# An antibody Fv against a bacterial polyketide cyclase family protein

A loop tryptophan, lying between an aspartate and a histidine-proline pair, was the most distinctive residue of this site. The target was a bacterial protein of the polyketide cyclase / dehydrase and lipid transport family. Nothing was measured: all structures and binding effects were computational predictions.

Target sequence: MAKVLMSTILNASAVEVWKLIGGFNALPDWHPAVENSELAEDGQSRTLSIAGGGTIVEKLENMDDASRTYSYAIIDSPLPVANYRAKIKVTGTGDNSTVDMVERVRSQGRSRGRGGGCRPRHLPGRV

Starting Fv: VH: QVQLKESGPGLVAPSQSLSITCTVSGFSLSLYNTHWVRQPPGKGLEWLGIIWLLGMLAYDSALMSRLSISKDNSKSQVFLKMNSLQSTDTAMYYCASYRILNGEKYEYWGQGTLVTVSA VL: DVLMTQTPLSLPVSLGDQASISCRSSQIFQNKYSNRRVEWYLQKPGQSPKLLIYKLSNRFSGVPDRFSGSGSGTDFTLKISGVEAEDLGVYYCFQSAQVPYTFGGGTQLEIK

The predicted pose of the binder on its target:
Amino acid sequence: MAKVLMSTILNASAVEVWKLIGGFNALPDWHPAVENSELAEDGQSRTLSIAGGGTIVEKLENMDDASRTYSYAIIDSPLPVANYRAKIKVTGTGDNSTVDMVERVRSQGRSRGRGGGCRPRHLPGRV
Amino acid sequence: QVQLKESGPGLVAPSQSLSITCTVSGFSLSLYNTHWVRQPPGKGLEWLGIIWLLGMLAYDSALMSRLSISKDNSKSQVFLKMNSLQSTDTAMYYCASYRILNGEKYEYWGQGTLVTVSA
Amino acid sequence: DVLMTQTPLSLPVSLGDQASISCRSSQIFQNKYSNRRVEWYLQKPGQSPKLLIYKLSNRFSGVPDRFSGSGSGTDFTLKISGVEAEDLGVYYCFQSAQVPYTFGGGTQLEIK
């Protein structure tokens, strides 16, 4: 099931916003919950160091700079989620833009004391 | 020309609320994160909280029950509200905005506004 | 919460001296990678703080190269080679690695 985690209107052009947030390795520059991001050598995965501790590994699924969107999937996380995918998209014309973050997840039924993870995880920023 | 300017009440009685407005110009507030910082007279700097460019919030742990930060990007304004003022809240209050773009930091501070809490 | 403890509280110098200011965090920051978010500020009387160093060791725009920052673990240092009169004031370290963010208590750099 797809779910909008965040939709925010900014008084800045989509071009300027994408310069700031559109890089796959840019999360530590703008996302409060990400302290560090390391790209794999091929640029297709990122290892995130999370505020409060822990790491998340994410694979880049699609990057389209022309339409200002990229999508990714979690491939290693301390939480028991399966098929977690998310998208960041910047749209807009002129001096205004909208940032949308959308996720899609299916829970894994098996757990070794971690439960079913029923609330999808957006990259943290509001706890 | 970049400017941040804090505008506050000056003198406030104890137990009342403080509201300070930080007005920015010369950059788009939508692209910047903004801290609030205070400095009691003759003392050091104290971080109060932050609003990140997409609206996420964090506060000092001891003050968070009394603090509220918000912004209006279209007016280029960031707001600080603090309830239940005491004399120990007397301080110079600053806003400061920053962003990181391609590894380079851009940061600007206001001149501060003095708030005195006195009976 | 991470406490940042600065030493010394007061550092008298002669012009041209090397100055060294220490800042210690009360705990190791949660991620152990080299991207440590420790900043240094200078505040002169009656002025707003001015950023000198960000991300541990990067000089802010317009900051002379006599300023350098370093650190590892819980220990962070600002060094000033060849102190000039314009460098006098109060120095603060600041961590922006984990909320709540915190300043050190300040170090006054002053003439002997």
């Amino acid at each position: 099931m797809a779910k909008v985690l965040m939709s925010t209107i900014l008084n800045a052009s989509a071009v300027e916003v994408w310069k700031l947030i559109g890089g796959f390795n840019a999360l530590p520059d703008w996302h409060p919950a990400v302290e560090n991001s390391e790209l794999a050598e091929d640029g297709q995965s990122r290892t995130l160091s999370i505020a409060g501790g822990g790491t998340i590994v994410e694979k880049l699924e699609n990057m389209d700079d022309a339409s200002r969107t990229y999508s990714y999937a979690i491939i290693d996380s301390p939480l028991p989620v399966a098929n977690y995918r998310a998208k960041i998209k910047v749209t807009g014309t002129g001096d205004n833009s909208t940032v949308d973050m959308v996720e899609r997840v299916r829970s894994q039924g098996r757990s070794r004391g971690r439960g079913g993870g029923c609330r999808p995880r957006h990259l943290p920023g509001r706890v | 020309q970049v400017q941040l300017k804090e505008s506050g009440p000056g003198l406030v009685a104890p137990s009342q609320s403080l509201s300070i407005t930080c007005t920015v110009s010369g950059f788009s507030l939508s692209l910047y994160n903004t801290h609030w910082v205070r400095q009691p007279p003759g003392k050091g700097l104290e971080w109060l909280g932050i609003i990140w460019l997409l609206g996420m919030l964090a506060y000092d742990s001891a003050l968070m029950s009394r603090l509220s930060i918000s912004k209006d990007n279209s007016k280029s304004q960031v707001f600080l509200k603090m309830n239940s003022l005491q004399s120990t809240d007397t301080a110079m209050y600053y806003c400061a905005s920053y962003r990181i773009l391609n590894g380079e930091k851009y940061e600007y501070w206001g001149q501060g506004t003095l708030v005195t809490v006195s009976a | 919460d991470v406490l940042m403890t600065q030493t010394p509280l007061s550092l008298p110098v002669s012009l041209g001296d090397q100055a060294s200011i220490s800042c210690r965090s009360s705990q190791i920051f949660q991620n152990k990678y080299s991207n440590r978010r420790v900043e240094w500020y200078l505040q002169k009387p009656g002025q707003s703080p001015k950023l000198l160093i960000y991300k541990l060791s990067n000089r802010f725009s317009g900051v002379p190269d006599r300023f350098s920052g370093s650190g590892s673990g819980t220990d962070f240092t600002l060094k000033i080679s060849g102190v000039e009169a314009e460098d006098l004031g109060v120095y603060y370290c600041f961590q922006s690695a984990q909320v709540p963010y915190t300043f050190g208590g300040g170090t006054q750099l002053e003439i002997k």

HC and LC mark the antibody's heavy and light chains, each numbered sequentially; unprefixed residues belong to the target. The parent is the best design so far, initially the starting Fv.

## 1. HC 53 and 54, LC 55

This variant changed L to M at HC 53, L to V at HC 54 and K to R at LC 55. Its predicted interface was far worse than the parent's. In CDR-H2, HC M53 kept L20 but lost W30. HC L54 had nestled among M6, L10, W30 and V99; the shorter valine gained T8 but lost L10 and V99, suggesting poorer hydrophobic filling. LC R55 only grazed the target.

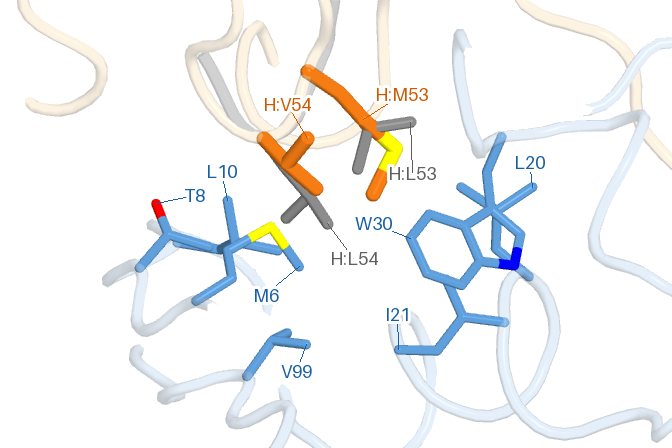
HC L54V and L53M near M6, L10, L20, W30 and V99, with old side chains gray, new ones orange and target residues blue. Only one of the repeated predictions is pictured each time, with dashes for its possible hydrogen bonds; the text follows the consensus of the predictions, so the two can differ.

## 2. HC 30, LC 37 and 55

With S to H at HC 30, R to Y at LC 37 and K to M at LC 55, the variant was a much weaker predicted binder. HC H30 preserved the serine's contacts with L10 and N11. LC Y37 traded a hydrogen bond to the P28 backbone for one to N36, and LC M55 made no lasting contact. Framework HC S74 lost N11, but contacts formed elsewhere, leaving the large drop unexplained.

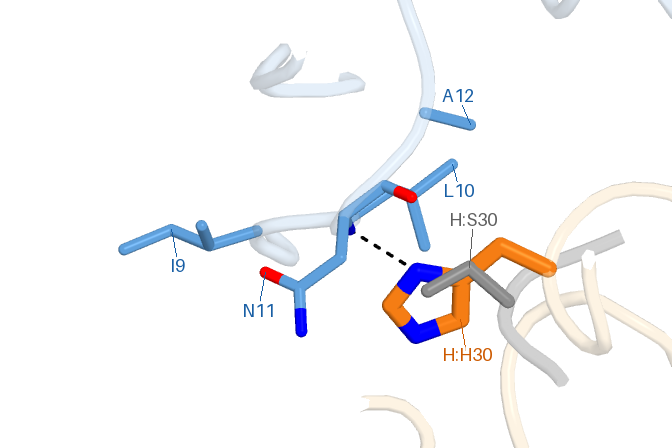
HC S30H beside L10, N11 and A12.

## 3. HC 53, LC 30 and 37

The changes were L to S at HC 53, Q to D at LC 30 and R to M at LC 37; modelled binding fell sharply. No reliable pose emerged. Serine plausibly could not replace leucine against L20 and W30, but methionine also removed the side chain bonding to P28, so the cause stayed uncertain.

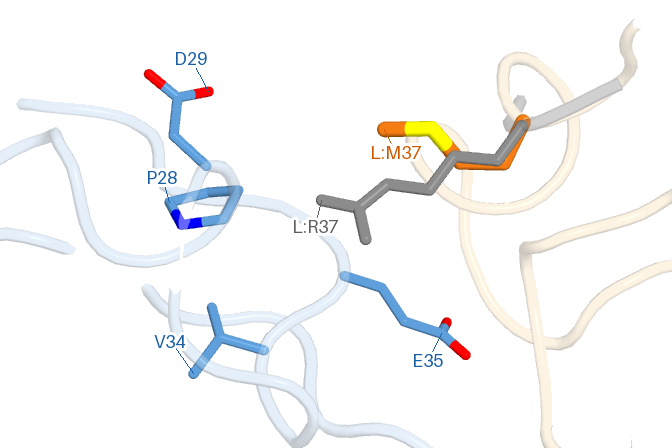
LC R37M laid onto the parent's pose, near P28, D29 and E35.

## 4. HC 55 and 100

After G to E at HC 55 and I to P at HC 100, the predicted interface was far worse. Position 55 stayed out of contact, and proline in CDR-H3 met D29 as isoleucine had. Contacts offered no explanation, though losing glycine or adding proline may have strained a loop.

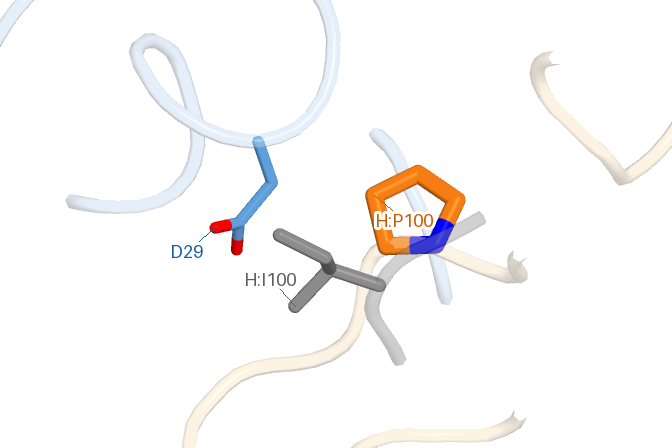
HC I100P beside D29.

## 5. HC 56, 100 and 104

Changing M to E at HC 56, I to T at HC 100 and E to R at HC 104 gave a roughly equivalent predicted binder. HC E56 merely brushed P32, where methionine had packed. HC T100 kept D29, and position 104 remained uninvolved. A new bond from the HC G103 backbone to D29 perhaps offset lost contacts with M6, L20 and P28. The parent stayed.

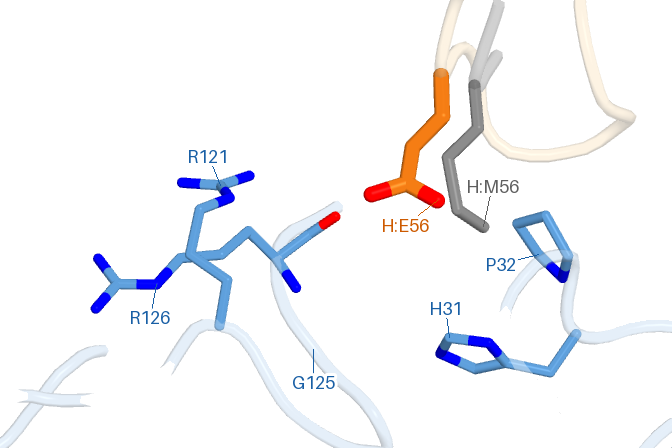
HC M56E near P32, R121 and R126.

## 6. HC 31 and 103, LC 33

This variant combined L to R at HC 31, G to R at HC 103 and Y to H at LC 33; computed binding dropped steeply. It had no dependable pose. In CDR-H1, HC L31 had covered A12, E16, V17 and L20, a largely nonpolar patch that probably suited arginine poorly. The other changes could also have contributed.

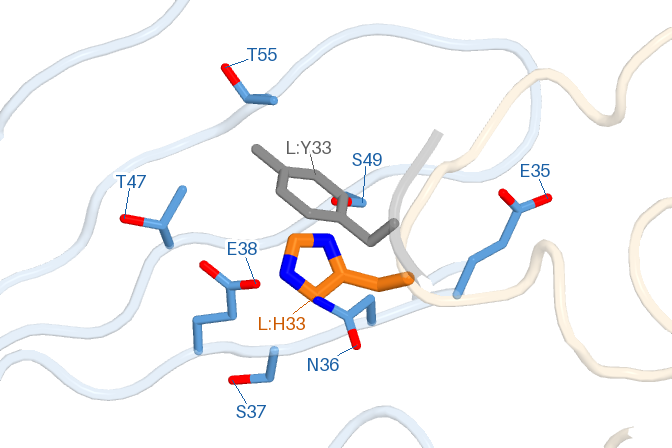
LC Y33H laid onto the parent's pose, near N36, E38 and S49.

## 7. HC 28, LC 35 and 37

With S to A at HC 28, N to R at LC 35 and R to Y at LC 37, the predicted interface about equalled the parent's. Alanine lost the hydrogen bond to N11, and tyrosine lost that to P28. Previously idle, CDR-L1 position 35 now formed a salt bridge with D29 and backbone-directed bonds to N25, E35 and S37. These gains may have balanced the losses; the parent stayed.

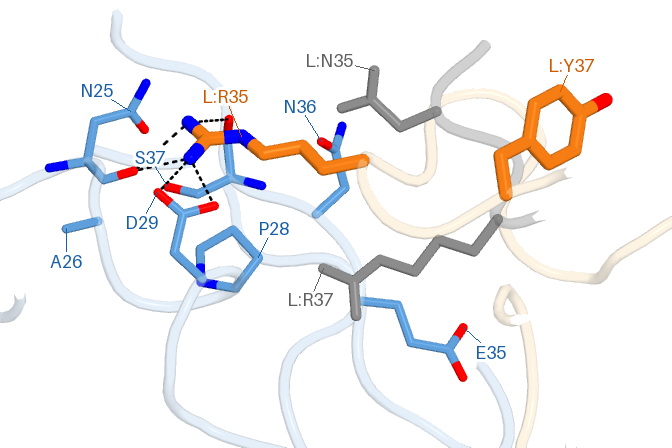
LC N35R and R37Y near N25, P28, D29, E35 and S37.

## 8. HC 54, LC 37

The variant with L to G at HC 54 and R to L at LC 37 was a far weaker predicted binder. Its placement was unresolved. Glycine left no side chain to fill the space among M6, L10, W30 and V99, while leucine could not supply arginine's hydrogen bond.

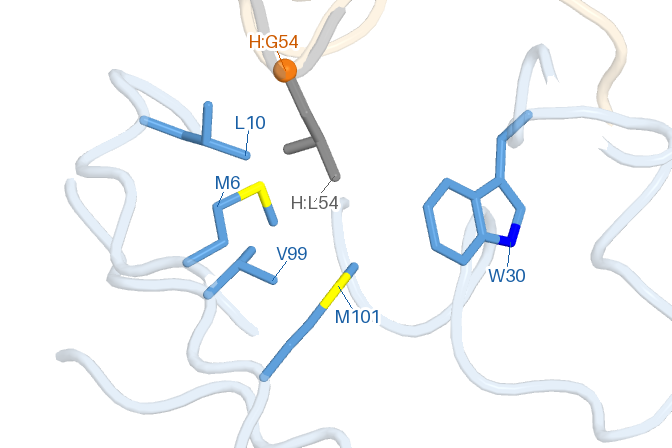
HC L54G laid onto the parent's pose, near M6, L10, W30 and V99.

## 9. HC 58, LC 31

The changes were A to R at HC 58 and N to S at LC 31; modelled binding rose. Arginine's long side chain reached P32, which alanine had not. LC S31 gave up a hydrogen bond to E35, while HC N33 gained one to the D29 backbone and HC W52 met W30. Fuller coverage of this loop may have helped, though neither change was tested alone. Both entered the new parent.

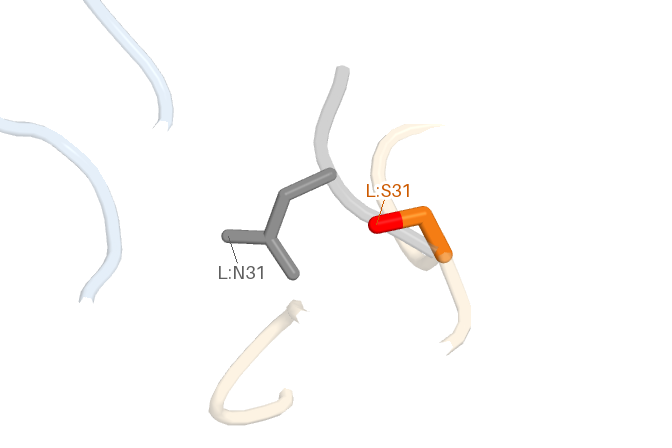
LC N31S with the old binder laid onto the new pose, and no target residue close enough to draw.

## 10. HC 30 and 54, LC 37

After S to D at HC 30, L to V at HC 54 and R to L at LC 37, the predicted interface was far worse. HC D30 kept L10 and N11, but HC S28 and HC S74 lost their bonds to N11. Valine reached only T8 and W30, and LC L37 lost P28. Loosening at several places probably added up.

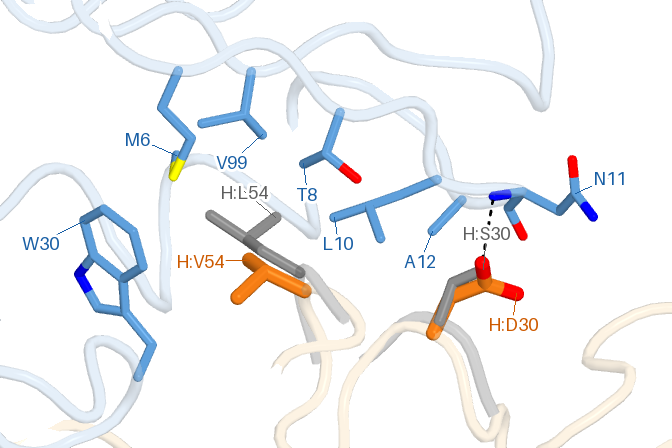
HC L54V and S30D near M6, T8, L10, N11, W30 and V99.

## 11. HC 56 and 58

Changing M to E at HC 56 and R to F at HC 58 produced a comparable predicted binder. In a shifted pose, glutamate lost W30 and H31, kept P32 and formed a salt bridge with R119. Phenylalanine lay against P32 as arginine had, suggesting that reach mattered more there than charge. Neither change was retained.

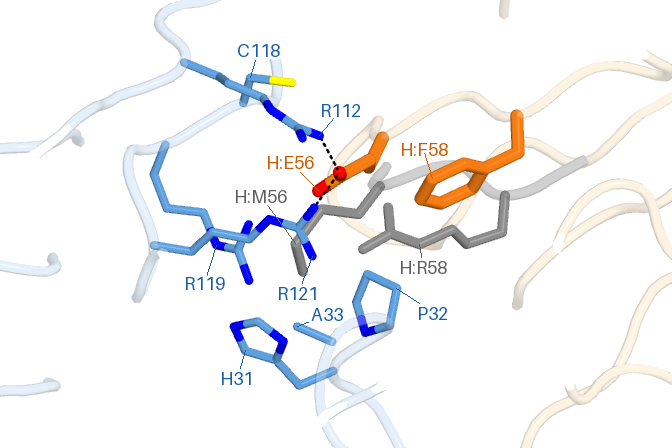
HC M56E and R58F near H31, P32 and R119.

## 12. HC 54 and 56

This variant changed L to Y at HC 54 and M to Y at HC 56; computed binding fell heavily. The pose moved. HC Y54 only skimmed T8, W30 and V127, while HC Y56 kept P32 but lost W30 and H31. HC W52 also left W30. The rings were possibly too bulky to settle here.

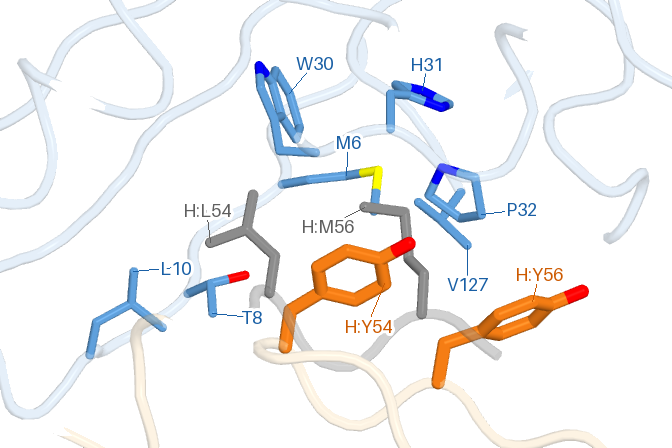
HC L54Y and M56Y near L10, W30, P32 and V127.

## 13. HC 30, 54 and 100

With S to F at HC 30, L to M at HC 54 and I to F at HC 100, the predicted interface was far worse. No trustworthy pose was available to explain it. The phenylalanines may have crowded N11 and D29, or methionine may have lacked leucine's branched fit.

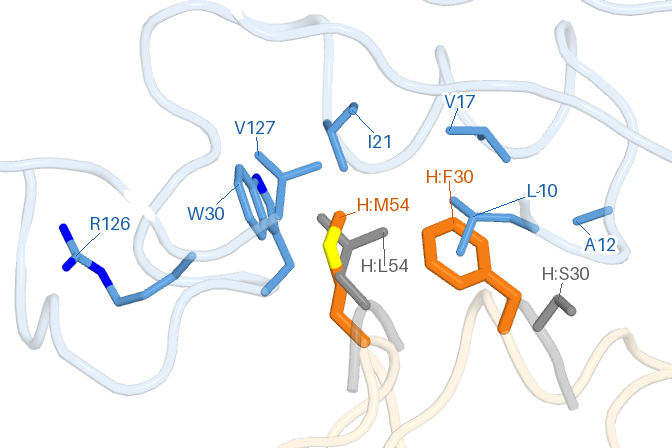
HC L54M and S30F near L10, A12, V17 and W30.

## 14. HC 31, LC 33 and 37

The variant with L to I at HC 31, Y to W at LC 33 and R to L at LC 37 was a much weaker predicted binder. Isoleucine, branching nearer the backbone, kept L20 but lost A12, E16 and V17. LC W33 added N36 and S49, while LC L37 exchanged P28 for E35. The extra aromatic contact apparently could not cover the losses.

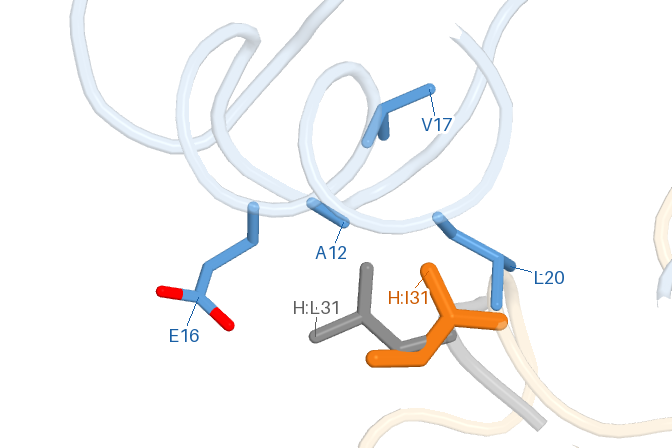
HC L31I beside A12, E16, V17 and L20.

## 15. LC 30, 31 and 97

The changes were Q to S at LC 30, S to D at LC 31 and A to V at LC 97; modelled binding rose. The serine hydroxyl bonded to E38, where the parent's glutamine had no lasting contact, and LC K32 replaced LC Y33 against that glutamate. LC D31 stayed out of contact, and LC V97 in CDR-L3 still only grazed E35. Better pairing with E38 was a plausible cause, though not isolated. All three changes were kept.

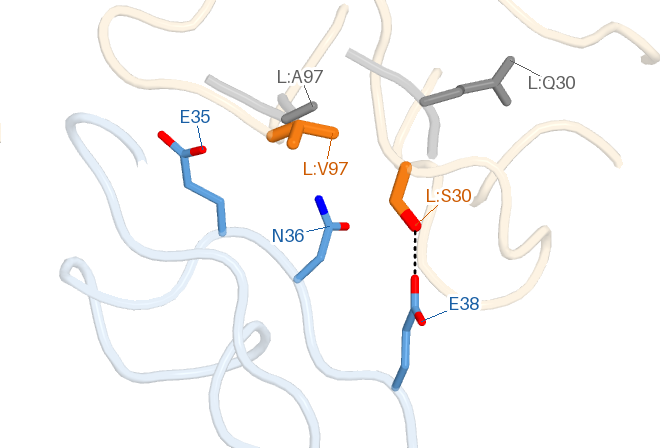
LC Q30S and A97V near E35, N36 and E38.

## What the predictions favored

Variant 15 was the best predicted design, differing from the start by HC R58 and LC S30, D31 and V97.

Final Fv: VH: QVQLKESGPGLVAPSQSLSITCTVSGFSLSLYNTHWVRQPPGKGLEWLGIIWLLGMLRYDSALMSRLSISKDNSKSQVFLKMNSLQSTDTAMYYCASYRILNGEKYEYWGQGTLVTVSA VL: DVLMTQTPLSLPVSLGDQASISCRSSQIFSDKYSNRRVEWYLQKPGQSPKLLIYKLSNRFSGVPDRFSGSGSGTDFTLKISGVEAEDLGVYYCFQSVQVPYTFGGGTQLEIK

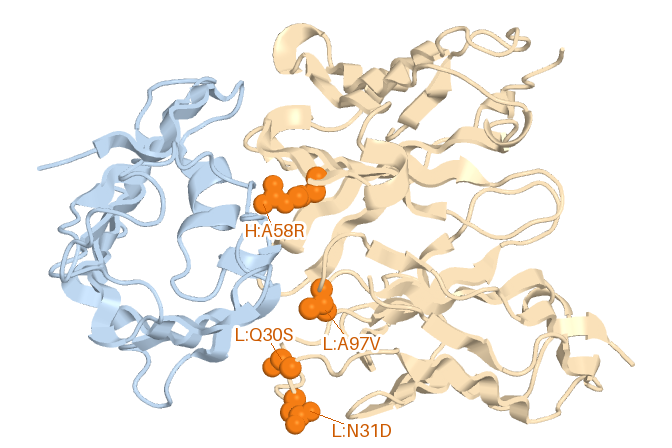
The final complex, with the target pale blue, the binder pale orange and side chains differing from the start as orange spheres.

The predictions favored a hydrophobic heavy-chain core: HC L54 among M6, L10, W30 and V99, HC L31 against the E16 to L20 helix, and HC W52 and L53 on W30. Around it, they favored a side chain at HC 58 long enough to reach P32, serine at HC 30 beside N11, and CDR-L1 hydrogen-bond donors facing E35 to E38. HC 56 tolerated glutamate, and HC 100 tolerated threonine.

Changes always came in groups, so individual blame remained an inference. Still, the predictions argued against pairing E with P at HC 55 and 100, against leucine or methionine at LC 37, and above all against replacing the leucines at HC 31, 53 and 54, even with similar hydrophobic residues.